# Fitting a minibinder to a bacterial dehydratase

How can a small protein grip a surface where greasy and charged side chains lie close together? This site on a putative bacterial pterin-4-alpha-carbinolamine dehydratase mixes leucine and methionine with glutamate and lysine, across helices and an N-terminal loop. Covering the nonpolar groups is generally favorable, but any polar group stripped of water needs a new partner.

The target's sequence: MENKLLSSQEIQELRKSLPTWEEAEGKLVKRFKFTNFIEAFGFMTKIAIISESLSHHPEWTNIYSEVIIRLSTHDMGGITMLDYKLAKAIDAIKYE

The starting binder, 64 residues long: MYKFGEYYYEVEPLDVEDENGNPRRRIVIFAYRIDKNGRKKYDAFLYKDVTEEEAIEKMKKELQ

Folding the sequences together gives this model.
């Protein structure tokens, strides 16, 4: 059994509940900005815990107080419902 | 949480807008089994135009 790639239409429907995420290069992408590095790293640590519990991990970049998250399912070559689930979980993280 | 064979699954109705802007309900199912290393192995399903019961039946066929 394998996760199914979402069609462009399905992604458009789902992104309405993820309005702050963009679609770029076959990935869901979101940029976060924090007050300082410690807050950014703490946020990444919370994501790491969630990612491990789902066995599904983001591609990400952190530069000081900024974090860019890119979600895709590499084995499928695109976006699946697992990427959606992780994006929703990331958006639910409480932070300052 | 429900069980099917080695899988545990949860059913999540999702409200979306279709391409014409009309409200629609999709059925999302996240299913997992636990591998030999104790990690969850997820399968995720999105179904359109079906009841929850129909979505579960379709998911079970795909997991077999």
């Amino acid at each position: 059994m394998e996760n199914k790639l979402l069609s462009s239409q399905e992604i458009q429907e789902l992104r309405k509940s993820l309005p702050t995420w963009e679609e770029a290069e076959g990935k869901l992408v979101k940029r976060f900005k924090f007050t300082n590095f410690i807050e950014a790293f703490g946020f990444m640590t919370k994501i790491a815990i969630i990612s491990e519990s789902l066995s599904h991990h983001p591609e990400w970049t952190n530069i000081y107080s900024e974090v860019i998250i890119r979600l895709s399912t590499h084995d499928m070559g695109g976006i699946t419902m697992l990427d959606y689930k992780l994006a929703k979980a990331i958006d639910a993280i409480k932070y300052e | 949480m429900y069980k099917f064979g080695e899988y545990y699954y949860e059913v999540e109705p999702l409200d979306v807008e279709d391409e014409n802007g009309n409200p629609r309900r999709r059925i999302v199912i996240f299913a997992y089994r636990i591998d030999k290393n104790g990690r969850k192995k997820y399968d995720a399903f999105l179904y359109k135009d079906v009841t929850e019961e129909e979505a579960i039946e379709k998911m079970k066929k795909e997991l077999q």

Every structure and outcome here comes from computation, and no affinity has been measured. All mutations are in the binder, and each variant is compared with the reference, meaning the best design so far. The first reference is the starting binder, which cannot be placed on the target with confidence.

## The binder's strands and the target's N-terminal loop

After E10H, how well does this binder bind? Probably less well than before, according to the prediction. Histidine removes a negative charge from the binder's second strand. Neither version has a reliable modelled position on the target, so contacts cannot explain the difference. The starting design remains the reference.

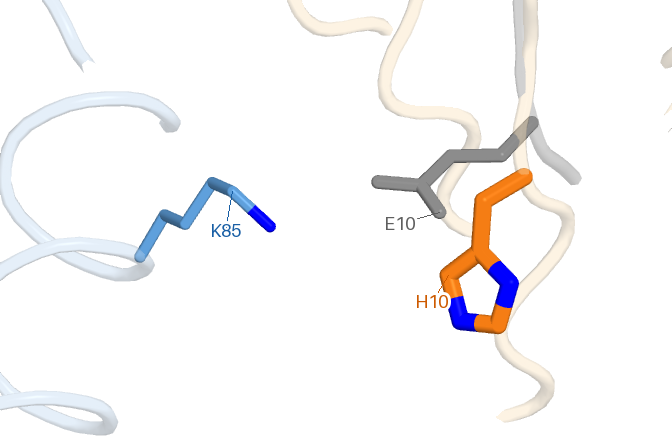
E10H near target Lys85, with the old side chain in gray, the new one in orange and the target in blue. In every panel, a dashed line is a polar contact in that particular model; the text goes by what most predictions agree on, which may be fewer bonds.

Is binding lost with F45W? No, it is predicted to improve. The binder now takes up a credible position, with Trp45 on its fifth strand resting against target Lys4. Tryptophan's broader ring may offer a better surface for lysine's long hydrocarbon stem than phenylalanine does. F45W is carried forward.

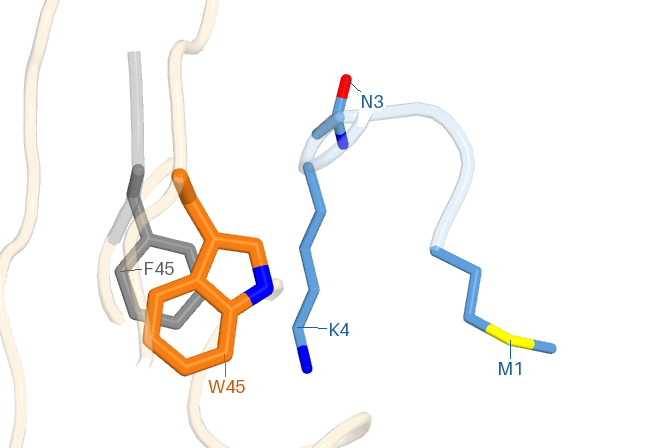
F45W with target Met1, Asn3 and Lys4.

Put plainly, do Y42E and L46N together help or harm binding? They are predicted to harm it, and are dropped. Binder Glu42 touches target Leu54 and Leu82, as tyrosine does. Binder Leu46 lies against target Leu6, Glu10 and Met81; asparagine gives up Glu10 and adds a backbone hydrogen bond with target Asn3. The salt bridge to target Glu10 also passes from binder Lys48 to Arg26. A polar amide may suit leucine and methionine neighbors poorly, though this comparison cannot separate the mutations.

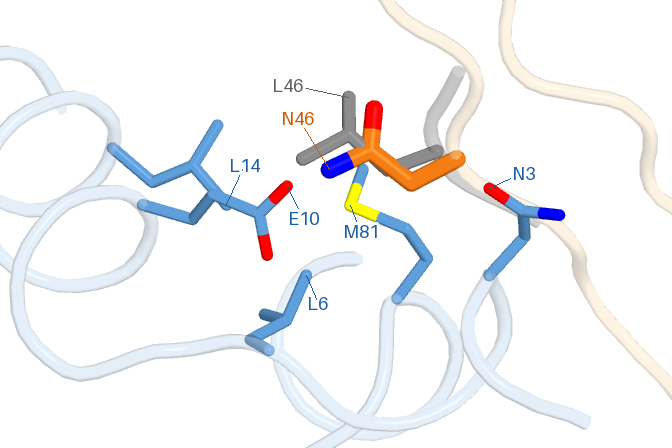
L46N with target Asn3, Leu6, Glu10, Leu14 and Met81.

How well does the binder bind after D43S? Probably better, the model suggests. Binder Asp43 forms a salt bridge with target Lys4, whereas serine hydrogen-bonds to target Glu2. Binder Trp45 shifts from Lys4 to target Met1 and Glu2, and binder Ala44 pairs its backbone with that of target Asn3. The gain may come from this new fit along the loop. Ser43 joins the reference.

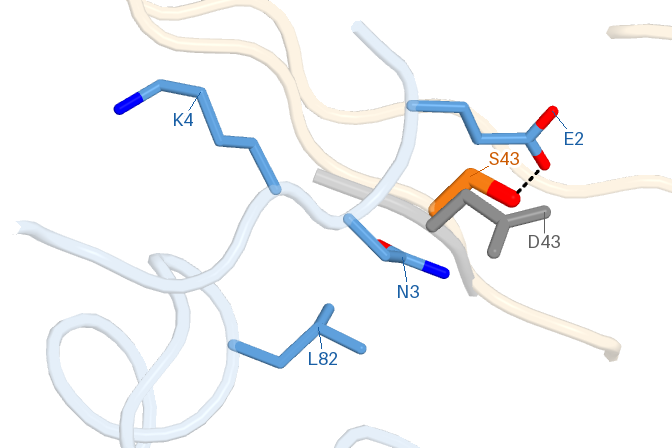
D43S with target Glu2, Asn3, Lys4 and Leu82.

## Around target Leu54, Met81 and Leu82

Is binding lost with Y42E alone? Yes, predicted binding declines. Glutamate keeps tyrosine's contact with target Leu54 and adds Leu82, but the backbone bond between binder Ala44 and target Asn3 disappears. So do the salt bridges from binder Glu10 to target Lys85 and from binder Arg39 to target Glu52. Those losses may outweigh the new contacts, and the reference keeps Tyr42.

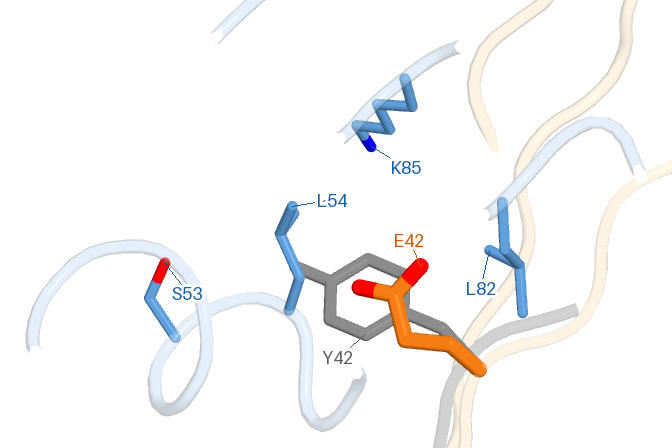
Y42E with target Ser53, Leu54, Leu82 and Lys85.

Does pairing F30M with Y42L help or harm? It harms predicted binding severely, leaving no trustworthy model of the complex. In the reference, binder Phe30 covers target Met81 and Lys85, while binder Tyr42 meets target Leu54. Both replacements are hydrophobic, so the shape of one or both rings may matter beyond simple greasiness. Neither mutation is kept.

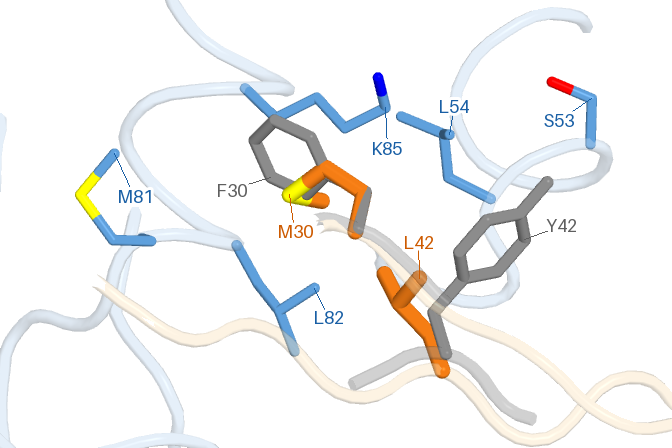
Y42L and F30M laid onto the earlier design's pose, with target Leu54, Met81, Leu82 and Lys85.

After Y42E and S43D together, how well does the binder bind? Better than before, by prediction, and this becomes the reference. The restored Asp43 trades serine's bond to target Glu2 for the salt bridge with target Lys4, while Glu42 stays against target Leu54. Binder Phe30 gains contact with target Leu82, and binder Trp45 with target Asn3.

Notice that Y42E is unfavorable beside Ser43 yet belongs to a favorable pair with Asp43. These neighbors seem to set the strand's fit jointly.

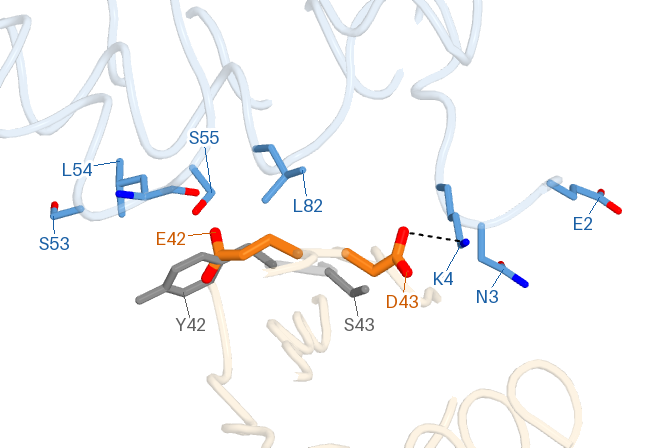
Y42E and S43D with target Glu2, Asn3, Lys4, Leu54 and Leu82.

## Around target Lys4, Glu13 and Lys16

Is binding lost with D18Y and E62P? Yes, it falls sharply in the prediction, and the binder's placement becomes uncertain. In the reference, the backbone of binder Asp18 hydrogen-bonds to target Lys16, and binder Glu62 forms a salt bridge with target Lys4. Proline removes that charge and may disturb the binder's helix, but the bulky tyrosine could also contribute. Both are discarded.

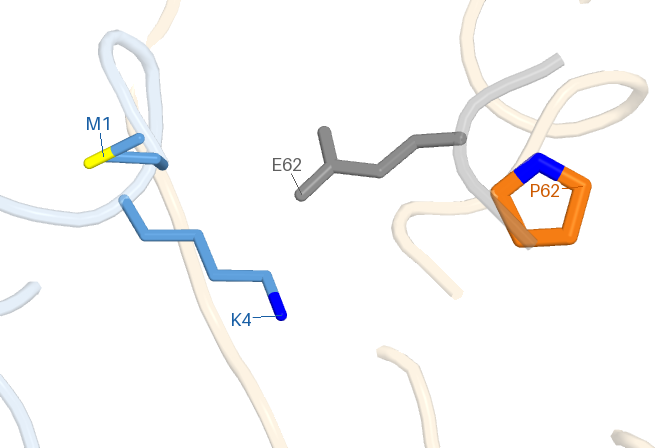
E62P laid onto the earlier design's pose, with target Met1 and Lys4.

Does R24H help or harm binding? Neither, really: the prediction is about the same. Neither arginine nor histidine makes a lasting target contact from this fourth-strand position, which may explain the tolerance, although binder Glu17 stops resting against target Lys16. The reference retains Arg24.

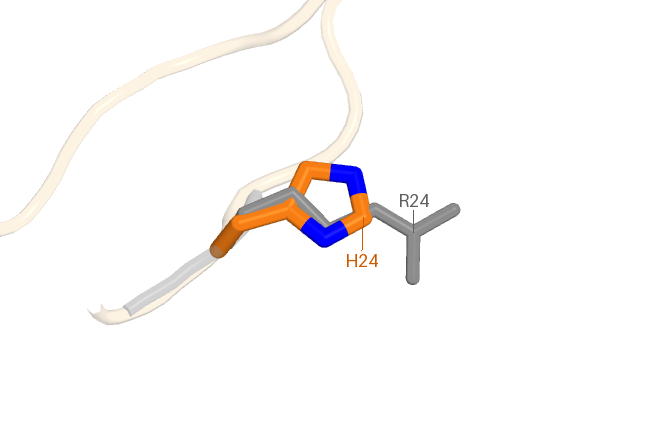
R24H, with no target residue close enough to be drawn.

After R26L, how well does the binder bind? Probably far less well, judging by the model. Binder Arg26, also on the fourth strand, forms a salt bridge with Glu13 on a target helix. Leucine cannot supply that positive charge, and the variant has no dependable docked position. The charge pair may help locate the binder, and Arg26 stays.

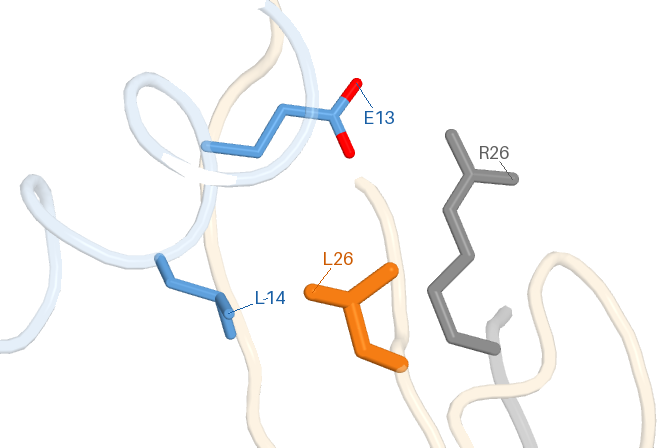
R26L with target Glu13 and Leu14.

## Facing target Met81

Is binding lost with V28P and K41R? No, a gain is predicted, and both mutations are carried forward. Binder Pro28 sits against target Met81 just as valine does, while neither lysine nor arginine at binder position 41 consistently reaches the target. The contacts do not explain the improvement, and neither mutation can claim it alone.

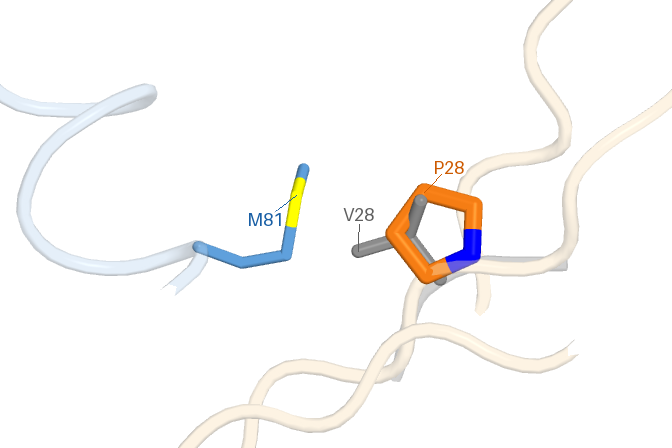
V28P with target Met81.

Does P28A, then, help or harm? It makes little difference to predicted binding. Alanine only grazes target Met81, so neither proline's ring nor its fuller contact appears essential here. Pro28 remains in the reference.

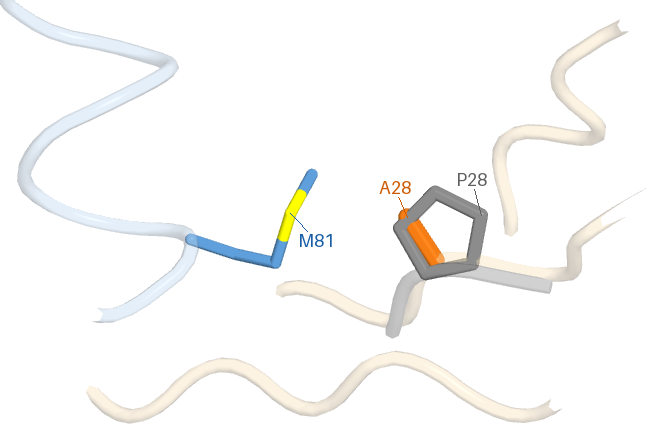
P28A with target Met81.

## Along target Leu6, Glu10 and Glu13

How well does the binder bind after L46N and K48P? It is expected to bind less well, so the pair is left behind. Like leucine, binder Asn46 touches target Leu6 and Met81 and pairs its backbone with target Asn3, but it hydrogen-bonds to target Glu10 instead of packing there. In the adjoining binder loop, Lys48's salt bridge to that glutamate gives way to a proline that just brushes target Asn3. The new hydrogen bond apparently cannot cover the losses.

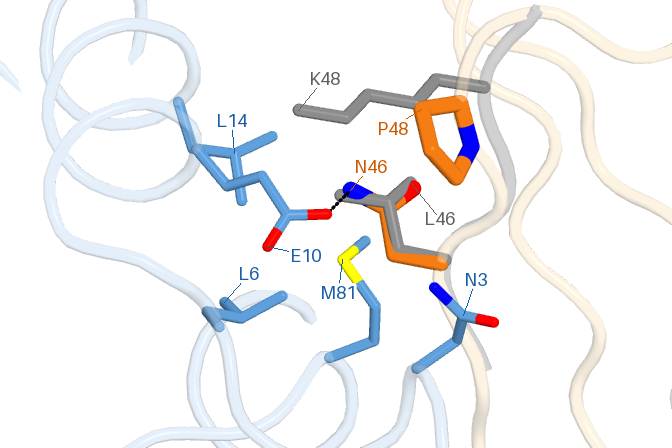
L46N and K48P with target Asn3, Leu6, Glu10 and Met81.

Is binding lost with R26L and L46N? Yes, computed binding weakens, and the reference stands. Binder Asn46 again hydrogen-bonds to target Glu10. Binder position 26 exchanges its salt bridge with target Glu13 for nonpolar contact with target Leu14, while binder Arg24 takes over Glu13. Each new contact looks chemically reasonable, yet together they seem worth less than the original arrangement.

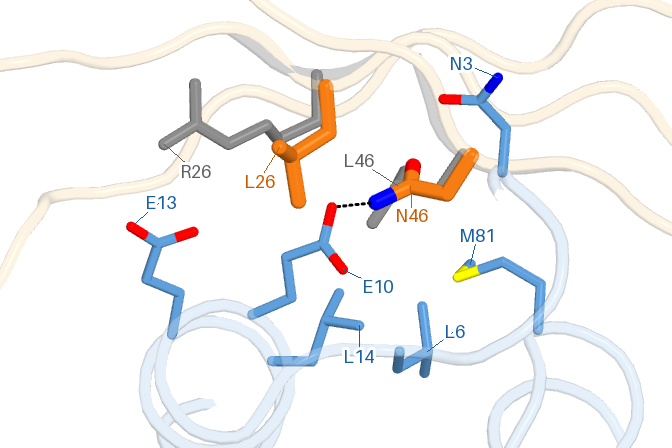
L46N and R26L with target Leu6, Glu10, Glu13, Leu14 and Met81.

Taken alone, does K48P help or harm? It harms predicted binding and is not kept. The salt bridge to target Glu10 is again replaced by a glancing touch on target Asn3. With binder Leu46 intact, the cost belongs to position 48, though it could reflect either the missing charge or proline's restriction of the loop.

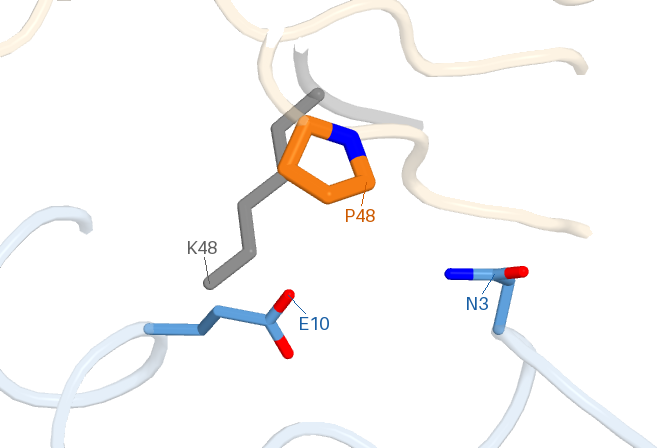
K48P with target Asn3 and Glu10.

After R26L alone on the present reference, how well does the binder bind? Less well, the prediction says. This time the complex can still be modelled, with binder Leu26 against target Leu14 and binder Arg24 bridging to target Glu13. That substitute bridge may soften the loss, but arginine is preferred at position 26 in both backgrounds, and it stays.

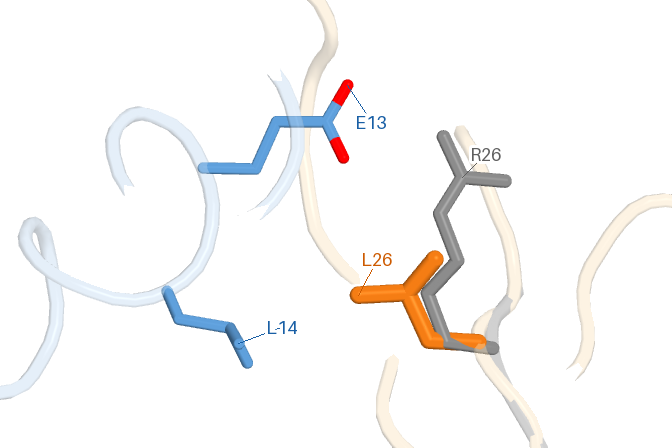
R26L with target Glu13 and Leu14.

## The fifth strand and its surroundings

Is binding lost with D43M? Yes, a large loss is predicted, and Asp43 is retained. Methionine leans on target Glu2 and gives up the salt bridge with target Lys4. Despite some new contacts, binder Leu46 loses its backbone bond to target Asn3, and binder Lys40 its bond to target Ser55. Since uncharged serine does well here beside Tyr42, a short polar side chain may matter as much as charge.

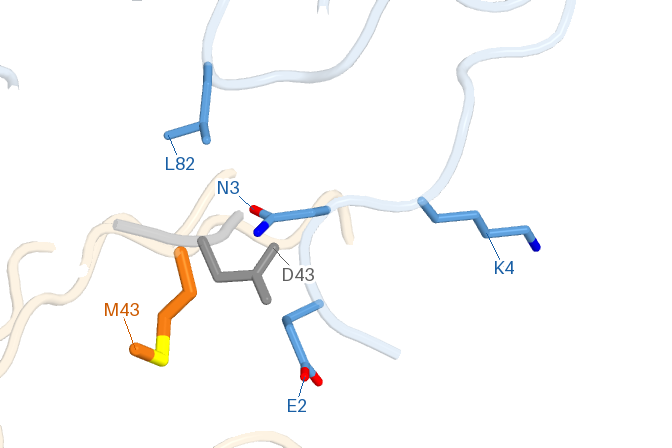
D43M with target Glu2, Asn3, Lys4 and Leu82.

Do R24H and L46N together help or harm? They do great harm to modelled binding, and neither is adopted. Binder His24 hydrogen-bonds to target Glu13, whereas Arg24 has no regular partner. Binder Asn46 swaps packing for a hydrogen bond at target Glu10, which also gains a salt bridge from binder Arg26. These contacts do not explain so large a drop. R24H alone is neutral on an earlier reference, which casts suspicion on Asn46 or on the combination.

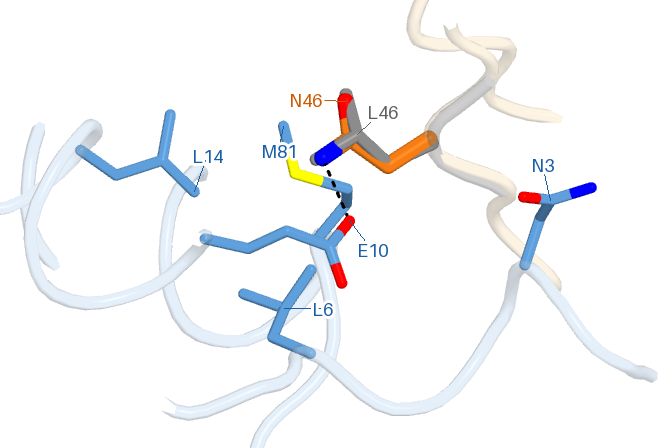
L46N with target Asn3, Leu6, Glu10, Leu14 and Met81.

After E17S and W45T, how well does the binder bind? Far less well, by prediction, with no convincing placement on the target. Serine cannot reproduce binder Glu17's salt bridge to target Lys16, and threonine offers much less surface than binder Trp45 lays over target Asn3 and Lys4. Either loss could be responsible, and the reference is unchanged.

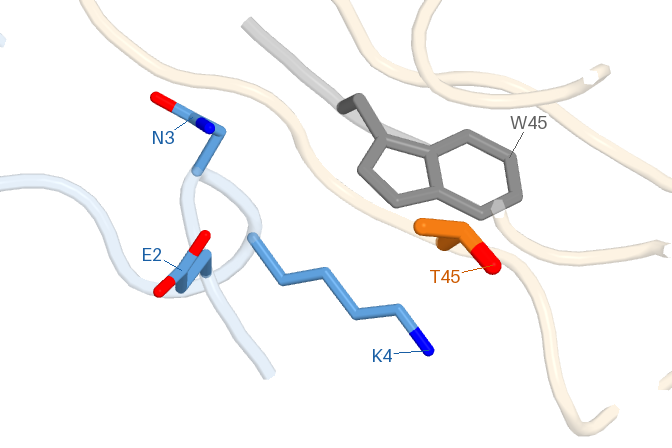
W45T laid onto the earlier design's pose, with target Glu2, Asn3 and Lys4.

## The whole interface

The best design overall carries V28P, K41R, Y42E and F45W, with position 43 back at its original aspartate. It is predicted to bind far better than the starting design, and its interface is modelled with confidence.

Its sequence: MYKFGEYYYEVEPLDVEDENGNPRRRIPIFAYRIDKNGRKREDAWLYKDVTEEEAIEKMKKELQ

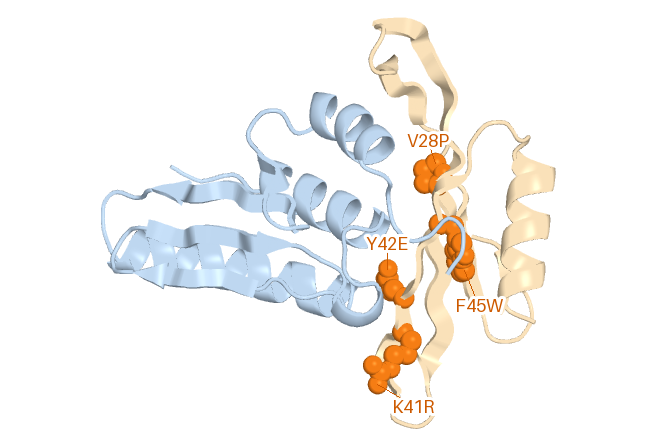
The final complex, with the target in pale blue, the binder in pale orange and the side chains that differ from the start as orange spheres.

What does this target want from a binder? The predictions favor a strand running along its N-terminal loop, with a backbone hydrogen bond to target Asn3 and a broad ring, tryptophan, at binder position 45. Position 43 suits a short polar residue and should be chosen together with its neighbor: Asp43 with Glu42 is the best pairing tried, while methionine at 43 is strongly disfavored.

Around target Met81, the predictions favor nonpolar cover from binder Phe30 and Leu46, with either proline or alanine at position 28. Every variant containing Asn46 fares worse, as does the one containing Met30, although each also carries a second mutation.

Beyond that patch, they favor complementary charges. The clearest cases are binder Arg26 facing target Glu13 and binder Lys48 facing target Glu10. Binder Glu17 and Glu62 meet target Lys16 and Lys4 respectively, but are tested only in double mutations. The changes to avoid are those that trade these salt bridges for leucine or proline, or that make the nonpolar center polar, even when a new hydrogen bond comes with the exchange.